# Side-chain swaps in a minibinder for a tautomerase/MIF protein

The surface this binder covered had two neighboring parts. One was a loop presenting arginine, proline, tyrosine and isoleucine. The other was a set of strands mixing aromatic and aliphatic side chains with exposed backbone. The target was a tautomerase/MIF protein from Mytilinidiaceae, possibly a single domain of it.

Target sequence: MANPQSHISARSFEPTPRLLASALATGPAVETAKAIRPAYIPIHIDFRAVEQDYDEFCKQNQKLLQETLGRPAIILHKYTLLLQSGIFRLDSRTVMVGAVVLHKTDDLNSVIEGESGKKDLVWGEVGMVHFIPGNSSITSVGKGSVVCFIVFYGNVP

Starting binder, 63 residues: MSKYKKVKVKDEDGQPYDRYELEEGIILLIAEDSNLVIKEFPGGPKPEIELTDEQLEEIREFL

The predicted pose of the binder on its target:
């Protein structure tokens, strides 16, 4: 049986209407928080509605999520993060991340590099959900930024 | 504005880092000899970030 992590590639999904709405609603708080925080420092916003709607998104797409993970997983951590130019590397404890776009500007181009090679990461509109496999890095270039609600998945202990 | 306490530490290989404890149990480790930042989250994820010199300066000023 193939190793699920070695077979996982990045996948992107349109939001449900509820997830789109809750992601859009964070806009003012995200704009305020990013003005006072440098990139890659966690942004402190109330993401409870986004978290709730992400969970519902995952229930509605349970088969695809199971296929992407390939095995049982636990959630290790959730937070919001401002990403800019630079290289963001997932460590070996992370099987996958789910990233929900909360806010973005133009002029940021991102590439995922992992065991399956390179793939453009098109962030898309607010509410888009991106699953990014572990043992991957995201290299971003440009003067723009993206803010995501990020869920880290790990192996069951 | 020194909002966070800096503590000097070394990893298993003896590489030096500046360690900062942020809100909610998040730990930043900023390498002394490169542009590497490691974030340690509750629950165990430790993503690594390579930054520009300008981004590192912004982060150190914030801390």
């Amino acid at each position: 049986m193939a190793n699920p992590q070695s077979h996982i590639s990045a996948r992107s999904f349109e939001p449900t209407p509820r997830l789109l709405a809750s992601a859009l609603a964070t806009g003012p708080a995200v704009e305020t928080a990013k003005a006072i925080r440098p990139a890659y420092i966690p942004i402190h916003i109330d993401f409870r509605a986004v978290e709730q709607d992400y969970d519902e998104f995952c229930k509605q797409n349970q088969k695809l999520l199971q296929e992407t993970l390939g095995r049982p997983a636990i959630i290790l951590h959730k937070y919001t993060l401002l990403l800019q130019s630079g290289i963001f590397r997932l460590d070996s404890r992370t099987v996958m991340v789910g990233a929900v776009v909360l806010h973005k500007t133009d002029d940021l181009n991102s590439v995922i590099e992992g065991e399956s090679g390179k793939k453009d990461l098109v962030w898309g509109e607010v509410g888009m959900v991106h699953f990014i496999p572990g043992n991957s890095s995201i290299t971003s270039v440009g003067k723009g930024s993206v803010v995501c609600f990020i869920v880290f998945y790990g192996n069951v202990p | 504005m020194s909002k966070y306490k800096k503590v000097k530490v070394k990893d298993e290989d003896g590489q030096p880092y500046d360690r900062y404890e942020l809100e909610e149990g998040i730990i930043l480790l900023i390498a002394e000899d490169s542009n590497l930042v490691i974030k340690e989250f509750p629950g165990g994820p430790k993503p690594e970030i390579e930054l520009t010199d300008e981004q590192l300066e912004e982060i150190r000023e914030f801390l």

The structures and binding effects here are model predictions, and experiments might disagree.

At the start, the binder's fifth strand paired with the target's backbone at Ile87 and Arg89, while its helix rested on the target's Pro38 loop. A script chose the swaps, each made on the best design so far, called the baseline. Swapped residues always belong to the binder.

## Pro47 to Ile and Glu50 to Asn

With Pro47 to Ile and Glu50 to Asn introduced, the predicted verdict was weaker binding. Both sat on the fifth strand. Ile47 kept proline's contacts with the target's Phe88 and Phe152 and added Tyr79. Neutral Asn50, however, replaced a salt bridge to the target's Arg89 with a hydrogen bond, and binder Lys46 lost its backbone bond to target Asp91. Either swap could have been responsible, and neither was kept.

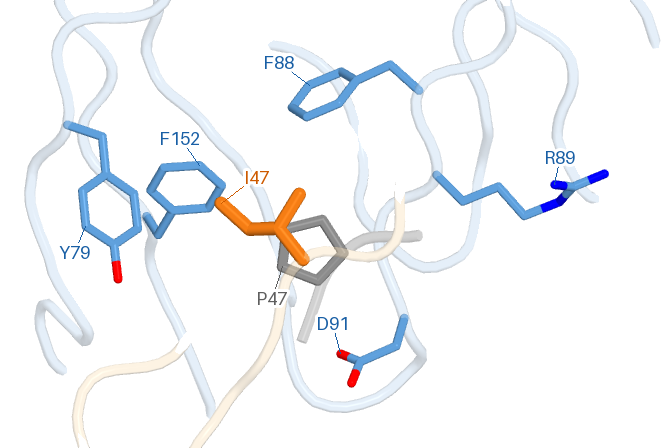
Pro47 to Ile near target Tyr79, Phe88 and Phe152, with the old side chain gray, the new one orange and target residues blue. The close-ups each come from a single predicted structure, whose polar contacts are dashed; the discussion ignores those that don't recur across predictions.

## Gly44 to Lys and Phe62 to Leu

Checked in silico, Gly44 to Lys with Phe62 to Leu looked like a major downgrade, with no reliable bound structure. Gly44, on the fifth strand, had only grazed the target's Asp91 and Arg93, while helical Phe62 had rested against its Arg37 and Pro38. Added bulk at one site or lost bulk at the other could have mattered.

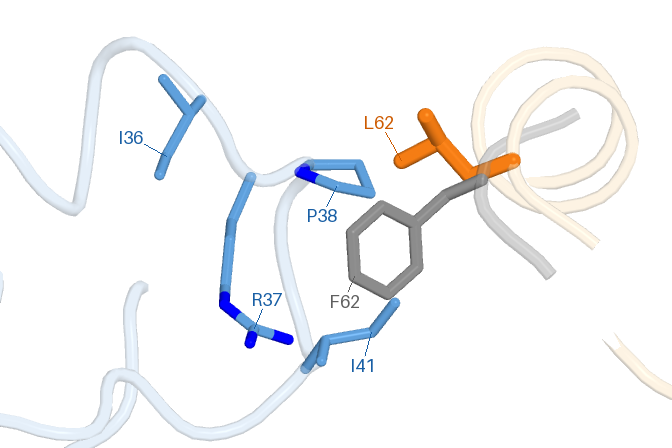
Phe62 to Leu beside target Arg37, Pro38 and Ile41.

## Ile49 to His

For the binder in complex, Ile49 to His was predicted to enhance affinity. Like isoleucine, histidine reached from the fifth strand to the target's Tyr40 and Phe88, but now binder Gln55 and Ile59 also packed against Tyr40. The flatter, more polar side chain may have let the helix settle around that tyrosine. This variant became the baseline.

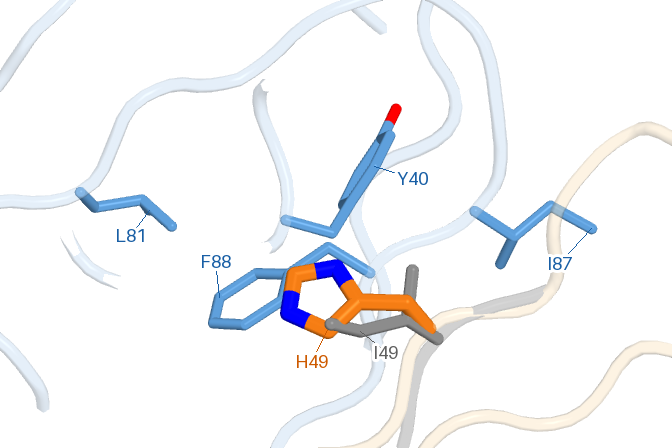
Ile49 to His with target Tyr40 and Phe88.

## Pro45 to Val

Introducing Pro45 to Val brought a large predicted impairment. Proline, on the fifth strand, had touched the target's Leu76, His77 and Phe152. Valine lost His77, and binder Phe41 lost Phe152, although binder Gly44 gained a backbone hydrogen bond to target Arg93. Proline's ring may have held this stretch in a shape that suited the aromatic patch.

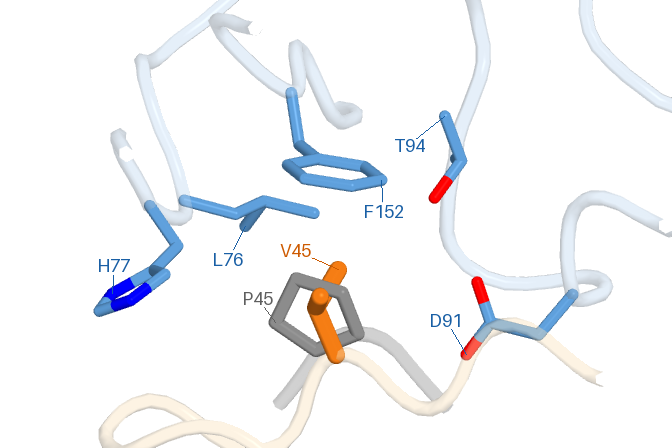
Pro45 to Val near target Leu76, His77 and Phe152.

## Phe41 to Tyr

In silico, Phe41 to Tyr looked like a downgrade. This fourth-strand ring still met the target's His77 and Tyr79 but no longer Phe152, and binder Glu50 stopped packing against target Arg89. The extra hydroxyl may have been awkward to accommodate among the rings.

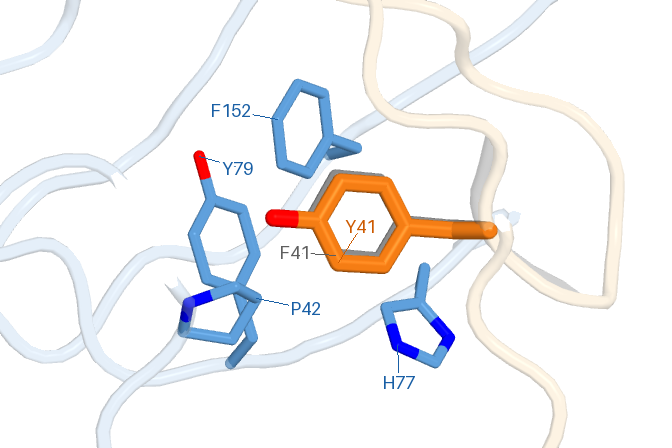
Phe41 to Tyr among target His77, Tyr79 and Phe152.

## Pro47 to Ile

Pro47 to Ile alone was computed to reduce affinity sharply, leaving the binder without a dependable placement. Proline had lain against the target's Phe88 and Phe152, where a side chain branched near the backbone may fit poorly. The contacts did not explain why isoleucine had still docked in the earlier design with Ile49 and Asn50.

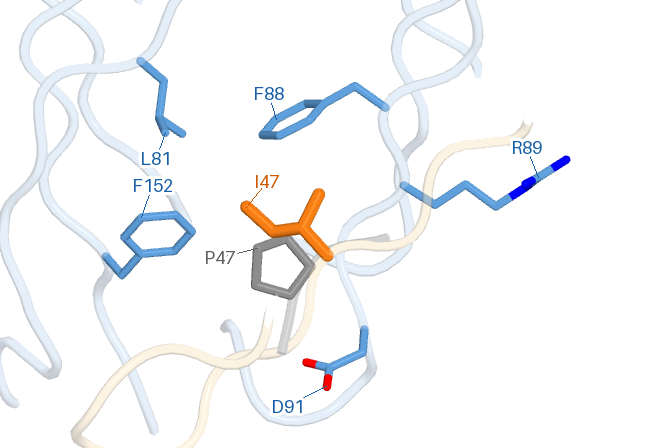
Pro47 to Ile beside target Phe88 and Phe152.

## Glu58 to Met

With Glu58 to Met, the predicted verdict was severe impairment, and no convincing complex emerged. Glutamate had reached from the helix to the target's Pro38. Methionine could in principle pack there too, so that contact offered little explanation.

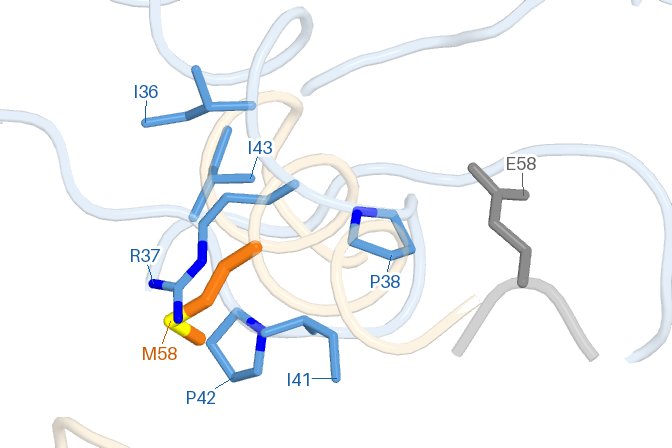
Glu58 to Met, laid onto the baseline pose, near target Pro38 and Ile41.

## Glu24 to Thr

Modelled, Glu24 to Thr looked like a steep downgrade, with the binding position uncertain. From a binder loop, glutamate had both packed against and hydrogen-bonded to the target's His44. Threonine, shorter and uncharged, probably could not do the same job.

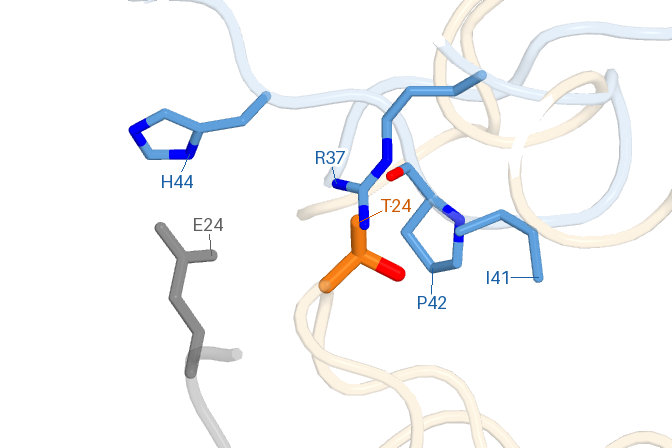
Glu24 to Thr, laid onto the baseline pose, near target His44.

## Glu23 to Ala

Glu23 to Ala was strongly affinity-reducing in the prediction, which found no trustworthy docking. Glutamate on the second strand had formed a salt bridge with the target's Arg37. Alanine has neither the charge nor the reach, suggesting that this bridge helped anchor the binder.

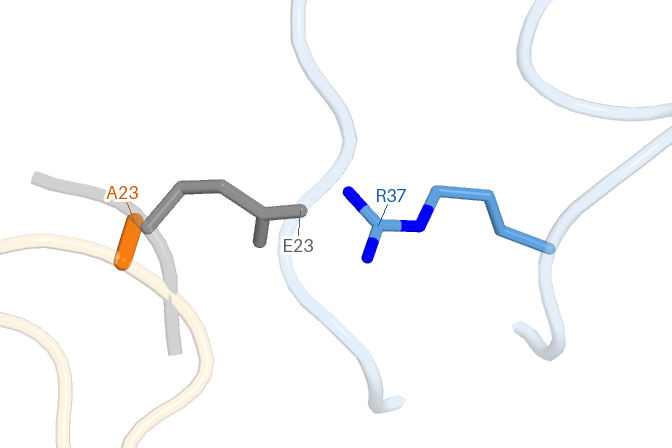
Glu23 to Ala, laid onto the baseline pose, with target Arg37.

## Phe41 to Tyr and Lys46 to Ser

When Phe41 to Tyr and Lys46 to Ser went in together, the computed verdict was impairment. Tyr41 kept the target's Tyr79 but lost His77 and Phe152. On the fifth strand, Lys46 had packed against target Asp91 and bonded to it through the backbone, whereas serine only brushed it. Binder Lys3 also came near the similarly charged target Arg37. Tyrosine had been unfavorable alone, so serine's share was unclear.

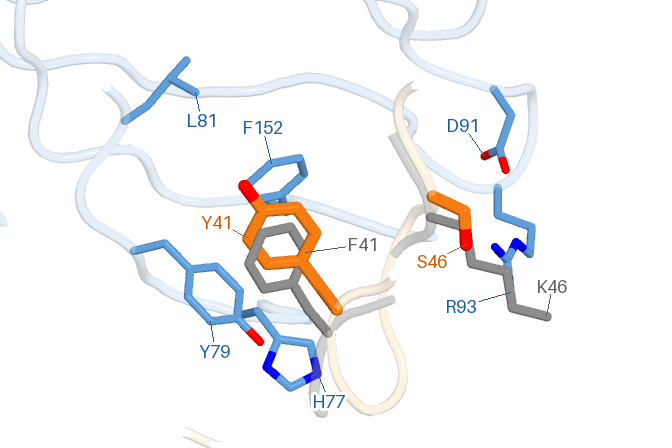
Phe41 to Tyr and Lys46 to Ser near target His77, Tyr79, Asp91 and Phe152.

## Pro45 to Val and His49 to Arg

Checked computationally, Pro45 to Val with His49 to Arg looked like a large downgrade, with no settled binding mode. Pro45 had contacted the target's Leu76, His77 and Phe152, and His49 its Tyr40 and Phe88. Valine had already been costly alone, so this said little about arginine.

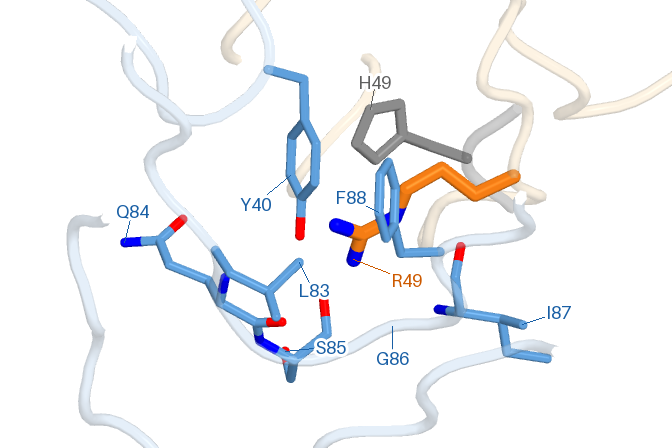
His49 to Arg, laid onto the baseline pose, near target Tyr40 and Phe88.

## Glu58 to Leu

Glu58 to Leu was predicted to cut affinity heavily, and the binder could not be placed reliably. Like methionine, leucine put a hydrophobic group where glutamate had met the target's Pro38. Perhaps this helix position needed charge or polarity, though the contacts did not show why.

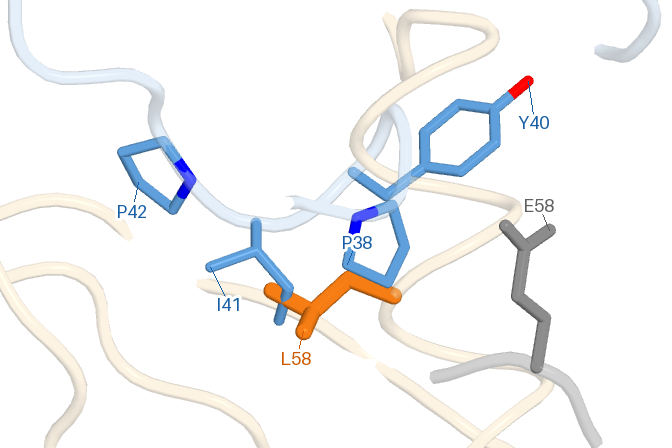
Glu58 to Leu, laid onto the baseline pose, near target Pro38 and Tyr40.

## Phe62 to Leu

With Phe62 to Leu introduced alone, the modelled verdict was much weaker binding and no credible complex. The phenyl ring had spanned the target's Arg37, Pro38 and Ile41. Flat aromatics sit well against arginine and proline, and leucine probably offered too little surface. This swap might also account for the earlier result with Lys44.

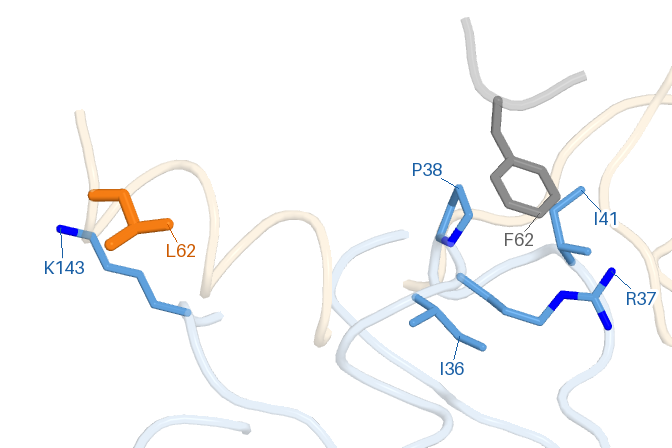
Phe62 to Leu, laid onto the baseline pose, beside target Arg37, Pro38 and Ile41.

## Leu22 to Gly and Glu50 to Gly

In silico, Leu22 to Gly with Glu50 to Gly looked like a deep downgrade, without a well-defined complex. Leu22, on the second strand, had covered the target's Pro42. Glu50 had paired with the backbone of target Ile87 and formed a salt bridge with Arg89. Glycine removed both side chains and may have loosened both strands, but the effects could not be separated.

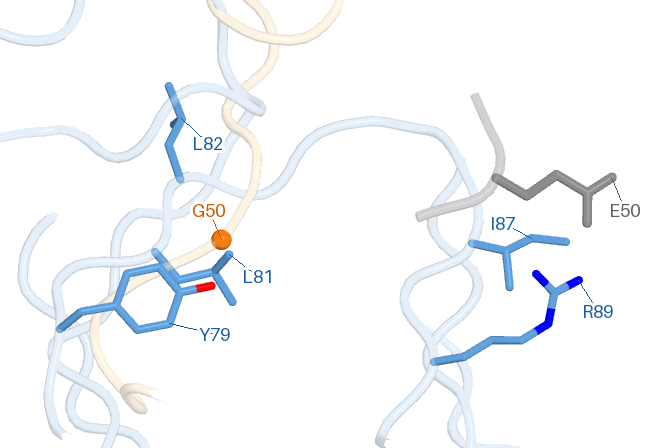
Glu50 to Gly, laid onto the baseline pose, near target Ile87 and Arg89.

## Pro45 to Ser and Phe62 to Leu

Together, Pro45 to Ser and Phe62 to Leu were computed to lower affinity greatly, leaving the docking unresolved. Small, polar serine replaced the ring that had met the target's Leu76, His77 and Phe152, while leucine shrank the side chain facing its Pro38 loop. Leu62 alone had been enough for such a result, so serine could not be judged.

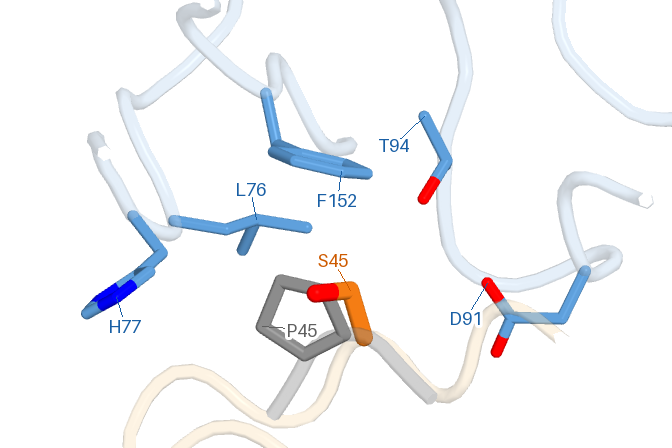
Pro45 to Ser near target Leu76, His77 and Phe152.

## Gln55 to Phe and Ile59 to Phe

Introducing Gln55 to Phe and Ile59 to Phe gave a predicted verdict of severe impairment, with no dependable bound arrangement. Both helix residues had packed against the target's Tyr40, and glutamine had hydrogen-bonded to Tyr40 and Ser85. Phenylalanine cannot make those side-chain bonds, and the paired rings may have crowded the site.

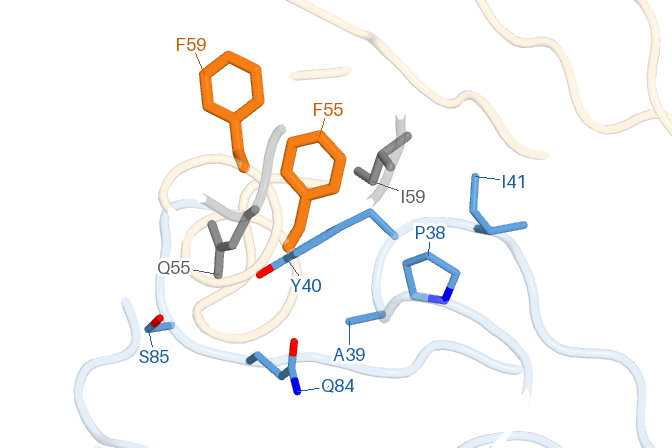
Gln55 to Phe and Ile59 to Phe, laid onto the baseline pose, near target Tyr40 and Ser85.

## Pro47 to Phe and His49 to Lys

Checked in silico, Pro47 to Phe with His49 to Lys looked like a major upgrade. The binder shifted on the target. Where proline had met the target's Phe88 and Phe152, phenylalanine lay against Tyr40 and the whole turn from Leu83 to Phe88. Lys49 kept Tyr40, traded Phe88 for Ser85 and Gly86, and hydrogen-bonded to Ser85.

Binder Phe41 left the target's His77 and Phe152 for Leu81 and Phe88, and binder Pro42 lost its backbone bond to His77. The strand appeared to have slid along its partner, since binder Glu48 now paired with target Ile87, as Glu50 had before. Neither swap was tested alone, so the credit went to the pair, which became the baseline.

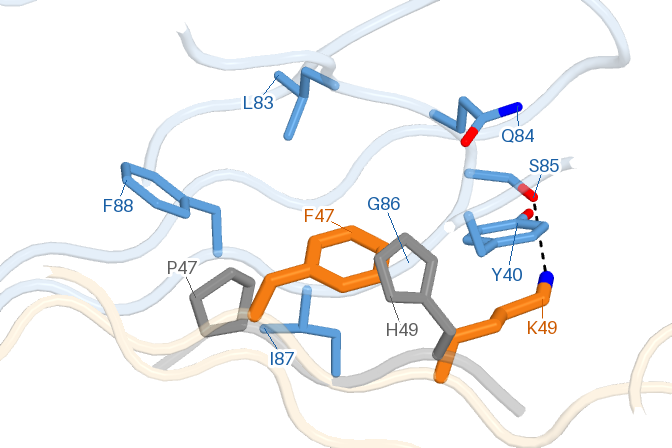
Pro47 to Phe and His49 to Lys with target Tyr40 and Leu83 to Phe88, the earlier binder laid onto the variant's pose.

## What this target wants from a binder

That last variant was the best overall, with a confidently modelled interface and much better predicted binding than the start. Its net changes were Pro47 to Phe and Ile49 to Lys.

Final binder: MSKYKKVKVKDEDGQPYDRYELEEGIILLIAEDSNLVIKEFPGGPKFEKELTDEQLEEIREFL

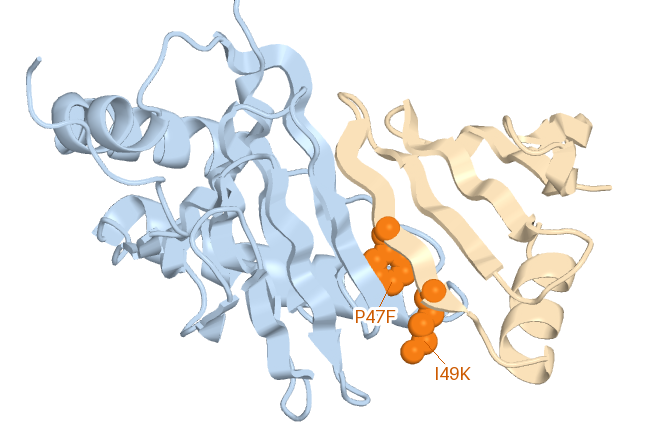
The final complex, with the target pale blue, the binder pale orange and side chains that differ from the start as orange spheres.

The predictions favored a binder strand paired with the target's Ile87 and Arg89. On it, they favored an aromatic ring at binder position 47, between target Tyr40 and Phe88, together with a long hydrogen-bond donor at 49 reaching target Ser85. Binder Phe41 and Pro45 covered the neighboring hydrophobic patch, and Phe62 capped the target's Arg37, Pro38 and Ile41.

Acidic side chains suited the rim: binder Glu23 faced target Arg37, Glu24 faced His44, and Glu48 bridged to Arg89.

The predictions disfavored shortening binder Glu23, Glu24 or Phe62, adding a hydroxyl at 41, and placing valine at 45 or isoleucine at 47. They also went against methionine or leucine at 58 and paired phenylalanines at 55 and 59. Those swaps were all tested before the binder shifted, so the preferences may differ in its final position.